# Substitutions in a minibinder against a bacterial TOBE domain

The surface covered by the binder was formed mainly by β-strands and their connecting loops on a bacterial TOBE domain-containing protein. It combined aliphatic side chains, charged groups and stretches of exposed backbone. All structures and binding changes described here came from computation, and none was observed in an experiment.

Target sequence: MKVSTRNQLKGTISAVYEGAINSEIEISISESVKIVAVITNGAVKNLDLKVGSTAYALIKSSNVIIGIDFPKISARNIFAGRIISITEGVVNDEIELTLGNGITITAIITKTSVKNLELSVGKEAYAIVKASSVIVGVDD

Starting sequence of the 90-residue minibinder: MIKILELRKYKDGGFILFFKSEEVKAVGYLEVNFKDGKWILLLRFFIINDKGKSIKKKSLEIELSEKEYEDVKNNPKKWADILFKYVLNQ

Here is the predicted structure of the unmutated complex.
């Protein structure tokens, strides 16, 4: 599978909760990292998503929010990590966070936000992703 | 030489050791995972500039024997220091 999202996290579907229009999908990436996606029931059917299937959580780096403290917000995906890379761009910086277990998440953050939050390599931080922002992919 | 920032142990016997080097201005980690029946060591670090931003990435991945796994588990700083110097000179 070839996609343009910067974050492509392979895992196993551990739960599917069907709602009226949308389903909540839990994808186990590792023992300590589980990603929640909310997608349409049609997508679940079209991709044949079921417990035990291999799936990918696909997350655009622009949809990753970086926090310096554990937030009290409605986003379902909040991962504790450590900043291991800040790559300078023209308008934005690229932040790479390790979550452990060989898992990293990349975020695109404005230079102003990096400065205001005092982000630097080595600092503890949280990656925050809305469940509706997670794209689910499969192998064919 | 490196300074340890954090050692985090996993339930399966793996772990991750976060470190920095002020001498080279680098931040990185040594992580040991059990993957597909094998112990895999990943060393990864970034050379950083005066603003704390990454300018170069270096990494090494090796498979550990059972004996090597036991040694790195008990001596993670020693292994990180040795491998950091090795990879830095590549």

Each candidate was made from, and compared with, the best design up to that point, called the template. Substitutions always refer to the binder. The starting design could not be placed on the target with confidence, so it had no dependable contacts.

## The binder's sheet and an adjoining loop

For the E6D+I16R candidate, binding was expected to be weaker than the template's. The substitutions shortened an acidic side chain in strand 1 and replaced a hydrophobic one in strand 2 with a long cation. Neither design had a reliable binding mode, so contacts could not explain the difference.

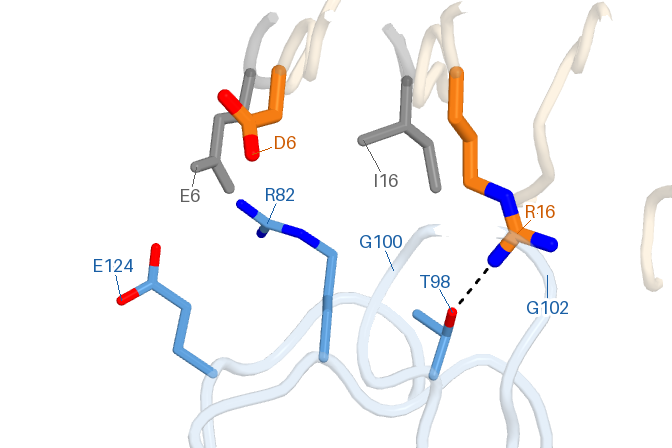
E6D+I16R near target R82, T98, G100, G102 and E124, with old side chains in gray, new ones in orange and target residues in blue. Throughout, dashed lines are the polar contacts of just the one model drawn; the text counts only contacts that most of the models share.

Grafting E31F+S54W onto the template loosened its predicted grip. Large aromatic rings replaced a carboxylate in strand 3 and a small hydroxyl group in a loop. The added hydrophobic surface did not settle the binder in a defined position.

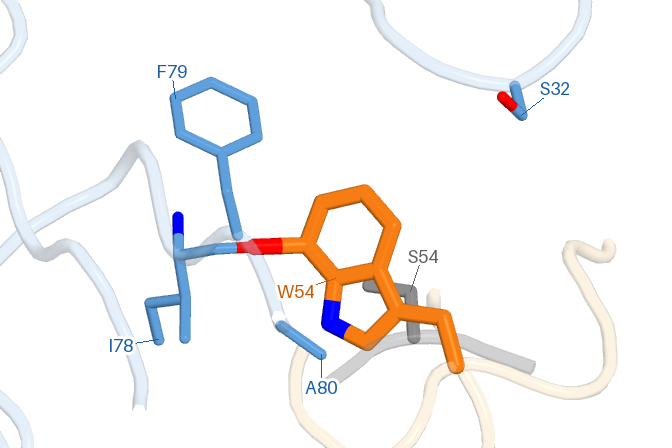
S54W with target S32, I78, F79 and A80, the old binder laid onto the new pose.

According to the prediction, F46Q+G52W made the binder worse at holding the target. A strand 4 phenylalanine became polar, and a flexible loop glycine became the bulkiest residue available. The placement remained uncertain, and the loss could not be assigned to either change.

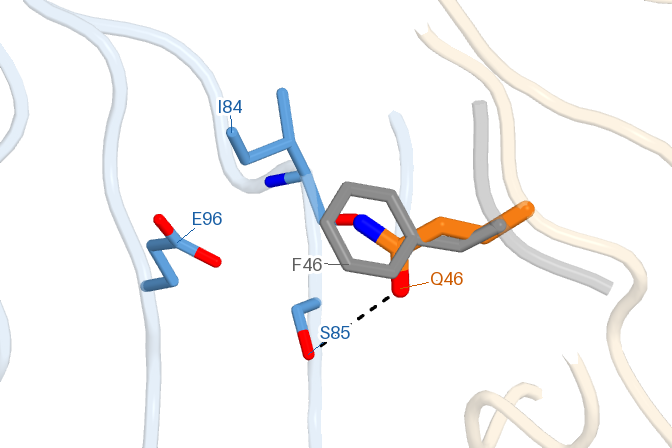
F46Q with target I84, S85 and E96.

In the L5T+E31P candidate, the modelled interaction was weakened. Threonine reduced hydrophobicity in strand 1, while proline removed a charge and a backbone NH from strand 3. Proline generally suits β-strands poorly, although there was no trustworthy complex in which to check that explanation.

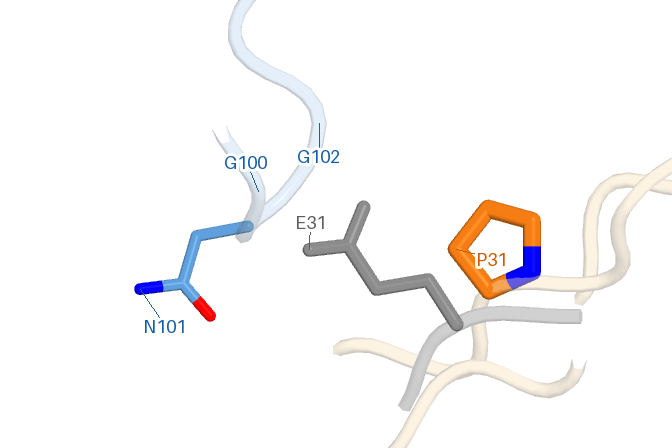
E31P with target G100, N101 and G102.

Under E6K+N33E, the computed interface became weaker. One substitution reversed a charge in strand 1 and the other added an acid to strand 3. Again, no dependable contacts emerged.

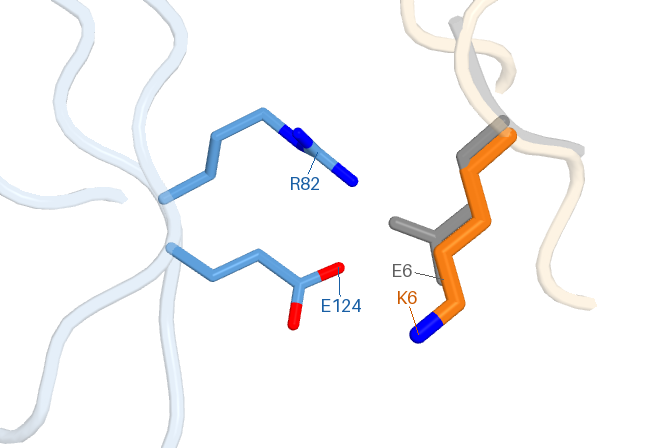
E6K with target R82 and E124.

For K53I+S54V, predicted binding also fell below the template's. Two adjacent polar loop residues became branched and hydrophobic, losing their side-chain hydrogen bonding without giving the binder a clear position. The starting design remained the template.

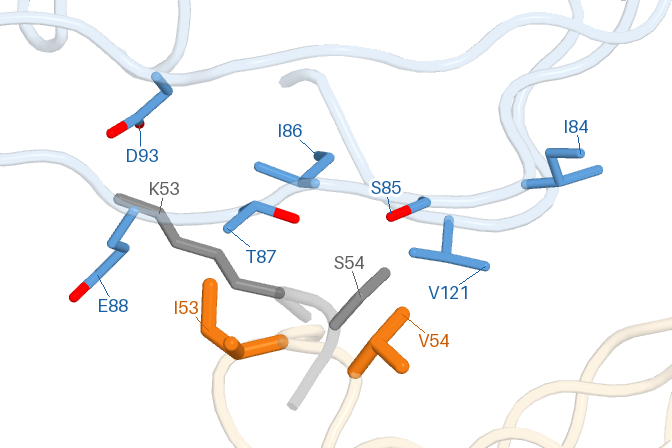
K53I+S54V with target I84, S85, I86, T87, E88, D93 and V121.

## Strands 3 to 5 and the target surface around I84 and V121

Grafting Y29H+F46V onto the template greatly improved its predicted grip. The complex now adopted a confident arrangement, in which binder H29 in strand 3 lay against target I84 and binder V46 in strand 4 met target V121. Both substitutions reduced an aromatic residue to something smaller, which may have let the sheet approach these aliphatic side chains more closely. Valine also favors strands and, unlike the glutamine tried earlier, kept position 46 hydrophobic. The two contributions were not separated, and both substitutions were carried forward in the new template.

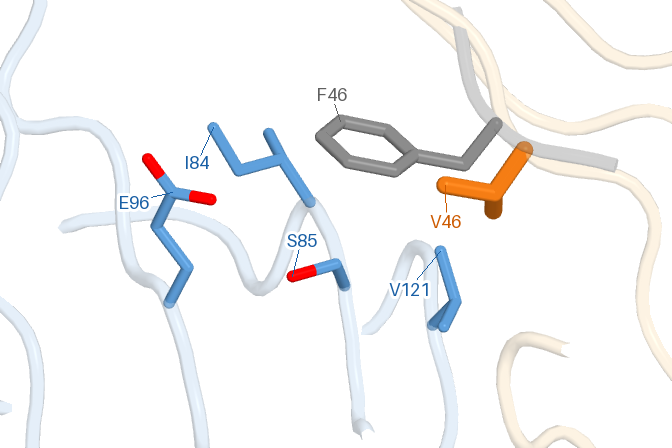
F46V with target I84, S85, E96 and V121.

According to the prediction, I48M+K57S made the binder much worse at holding the target. In the template, binder I48 in strand 4 had packed against target V121, and binder K57 in strand 5 had donated a hydrogen bond to target T87. The candidate no longer docked reliably. Flexible methionine may have fitted the valine less well than branched isoleucine, and serine was probably too short to replace the lysine.

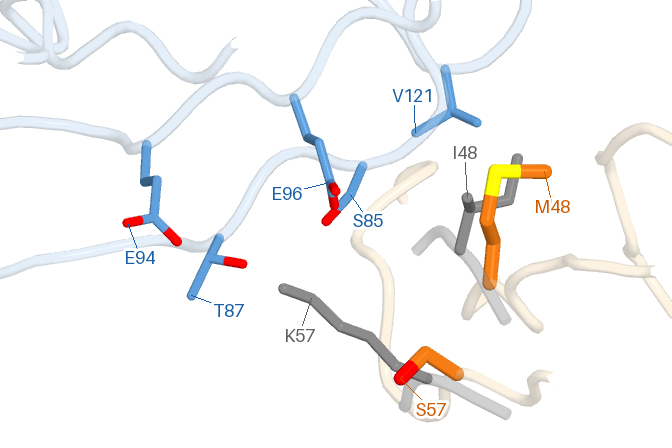
K57S+I48M with target S85, T87, E94, E96 and V121.

In the E31D+R44Y candidate, the modelled interaction was weakened. Binder E31 had packed against target N101 and hydrogen bonded to the backbone of target N101 and G102, whereas the shorter aspartate kept only the G102 bond. In strand 4, binder R44 had formed a salt bridge with target E96. Tyrosine replaced this with a hydrogen bond and added packing against target I84.

Elsewhere, binder S54 and K57 gained hydrogen bonds to target S85, but binder R8 came close to the similarly charged target R82. The new contacts apparently did not make up for that repulsion, the shorter reach and the lost ion pair.

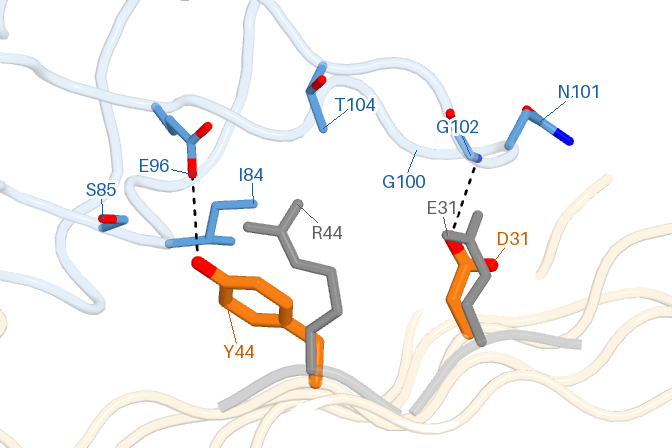
E31D+R44Y with target I84, S85, E96, G100, N101, G102 and T104.

## Strands 1 and 2 and the target surface around R82 and N101

Under F18D+K51T, the computed interface became much weaker. Binder F18 in strand 2 had rested on target R82 and T98. Aspartate still touched the arginine and formed a salt bridge with it, but lost the threonine. Binder loop position 51 only grazed target L119 and S120 before and after the change, and binder K11 lost its packing against target E31. The result suggested that an exposed ion pair was a poor replacement for a broad aromatic contact.

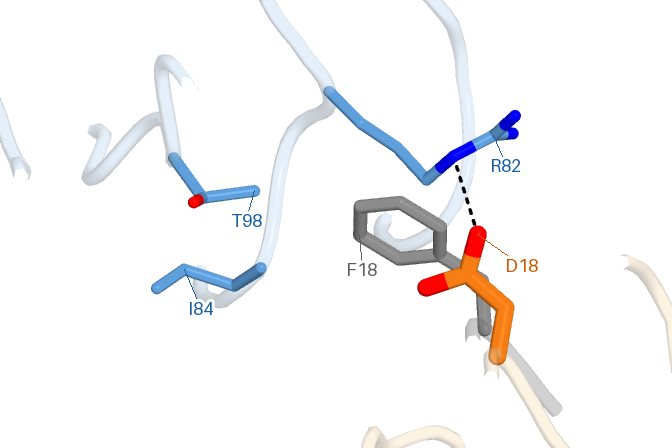
F18D with target R82, I84 and T98.

For F18L+K51A, binding was likewise expected to be far weaker than the template's. Leucine preserved hydrophobicity and contact with target R82 but also missed target T98, while binder A51 stayed at the margin of the interface. Binder S54 and K57 gained hydrogen bonds to target S85, and binder K53 approached the like charge of target K111. Both replacements for F18 thus lost the same contact, suggesting that the ring's breadth mattered. Both candidates also removed binder K51, however, so its contribution could not be excluded.

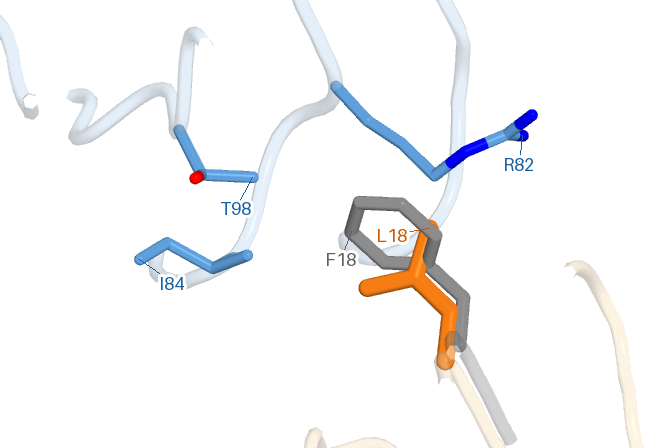
F18L with target R82, I84 and T98.

Grafting Y10W+E31R onto the template sharply loosened its predicted grip. Binder Y10 in strand 1 had covered target G100 and N101 and hydrogen bonded to the N101 backbone, close to the bonds made by binder E31. After the substitutions, the binding mode became uncertain. Tryptophan lacks tyrosine's hydroxyl, and the arginine side chain donates hydrogen bonds where glutamate accepts them, so either could have been mismatched with this target loop.

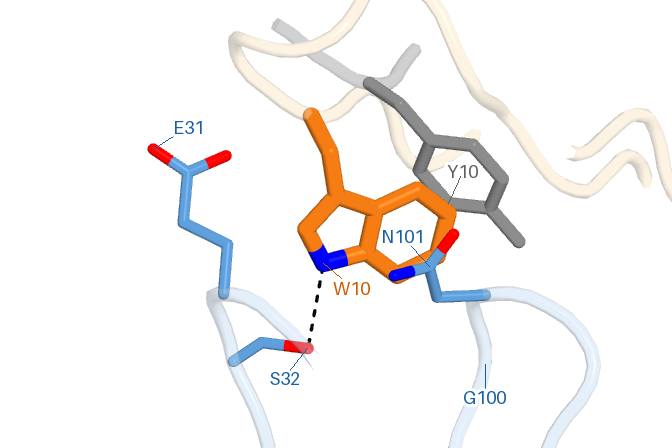
Y10W with target E31, S32, G100 and N101.

According to the prediction, R8Q+Y10N left the binder much worse at holding the target. Binder R8 in strand 1 had only brushed target L99 and G100, whereas Y10 had supplied both packing and a hydrogen bond. The candidate had no dependable placement. Loss of the tyrosine was the likelier cause, though it was not tested alone. Neither asparagine nor tryptophan reproduces its combination of a flat ring and a terminal hydroxyl.

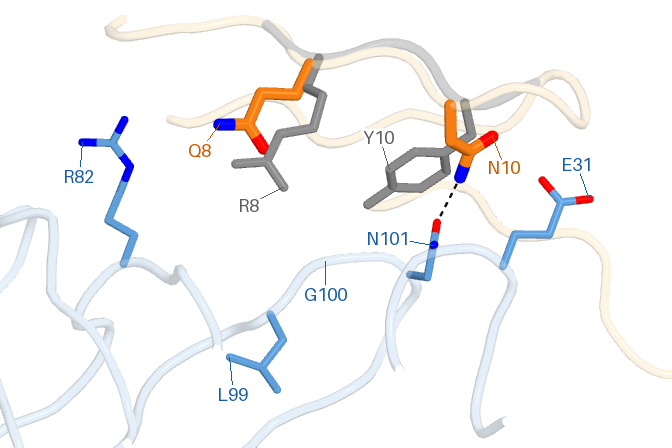
Y10N+R8Q with target E31, R82, L99, G100 and N101.

## The binder's periphery and the contacts near target I86

In the K20E+I82A candidate, the modelled interaction was strengthened. Neither binder position, 20 in strand 2 or 82 in helix 2, touched the target consistently before or after substitution. The only contact change was that binder E31 stopped packing against target N101, which did not explain the gain. An indirect effect on charge distribution or on the binder's fold was possible. This candidate became the template.

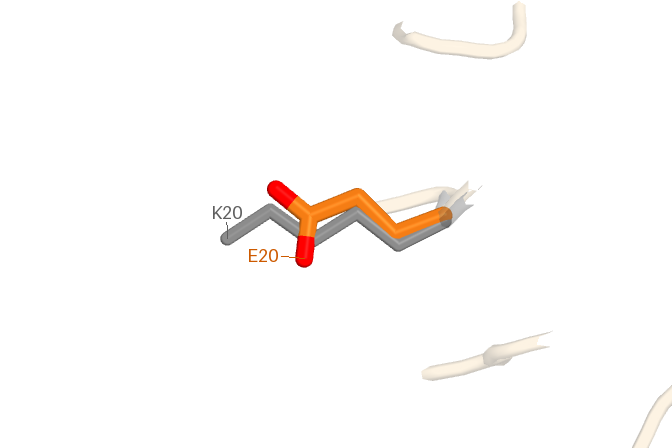
K20E, with no target residue near enough to be drawn.

Under I48W+S54Y, the computed interface became far weaker. Binder I48 had packed against target V121. Binder S54 had paired its backbone with that of target I86 and bonded to the same backbone through its hydroxyl. With two large rings in their place, the binder lost its defined position, plausibly through crowding. Neither replacement tried at position 48 retained isoleucine's branching next to the backbone, and none tried at 54 offered serine's short hydroxyl.

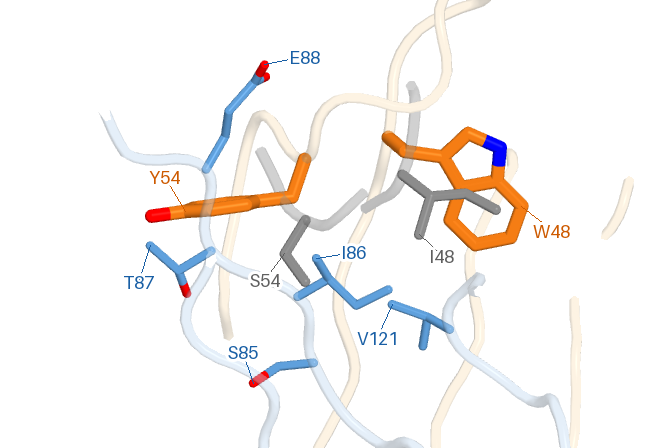
S54Y+I48W with target S85, I86, T87, E88 and V121, the variant laid onto the earlier design's pose.

For S21Q+I62K, binding was expected to be stronger than the template's. Glutamine lengthened a polar side chain in strand 2, and lysine replaced a hydrophobic one in strand 5. Neither position made a persistent target contact in either design, so the interface offered no explanation. Both substitutions were retained.

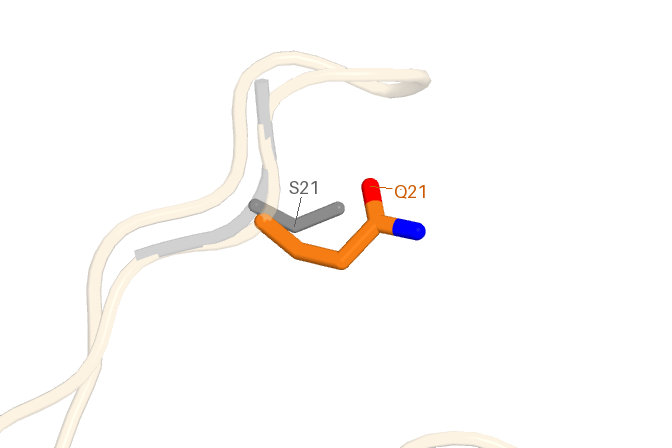
S21Q, with no target residue near enough to be drawn.

## The resulting complex and the target's preferences

The best design overall carried K20E+S21Q+Y29H+F46V+I62K+I82A. It had a confidently modelled interface and was predicted to bind far better than the starting design.

Final sequence: MIKILELRKYKDGGFILFFEQEEVKAVGHLEVNFKDGKWILLLRFVIINDKGKSIKKKSLEKELSEKEYEDVKNNPKKWADALFKYVLNQ

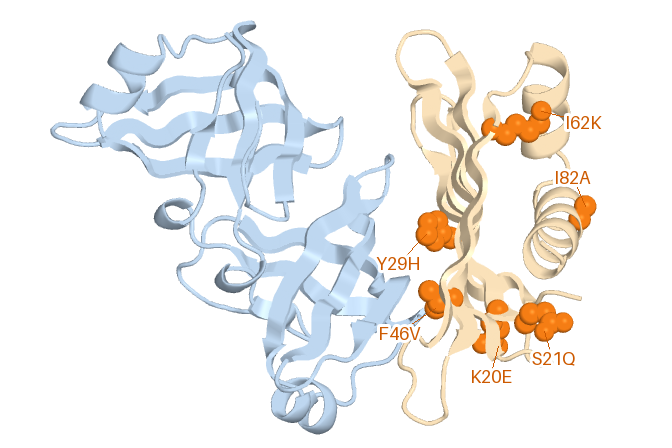
The whole final complex, with the target in pale blue, the binder in pale orange and side chains that differ from the start as orange spheres.

The predictions favored compact side chains at the center of the binder's sheet, with branched V27, V46 and I48 around target V121 and H29 against target I84. Beside this patch, they favored aromatic residues of particular shapes: binder F18 spanning target R82 and T98, and binder Y10 covering target G100 and N101 while bonding to the backbone. Binder E31 and N33 supplied further hydrogen bonds to the backbone of that target loop.

The favored design also kept small residues in its own loop, where binder G52 and S54 paired with the backbone of target V121 and I86. Complementary charges surrounded these contacts, with binder E6 opposite target R82, binder R44 opposite target E96, and binder K53 opposite target E88 and D93. Two like-charge approaches remained, binder E6 with target E124 and binder D12 with target E31.

Because every candidate carried two substitutions, the preference at any single position was an inference. Within that limit, the predictions argued against adding bulk at binder positions 48 and 54, replacing the rings at 10 and 18, shortening or reversing the acid at 31, and giving up the cation at 44.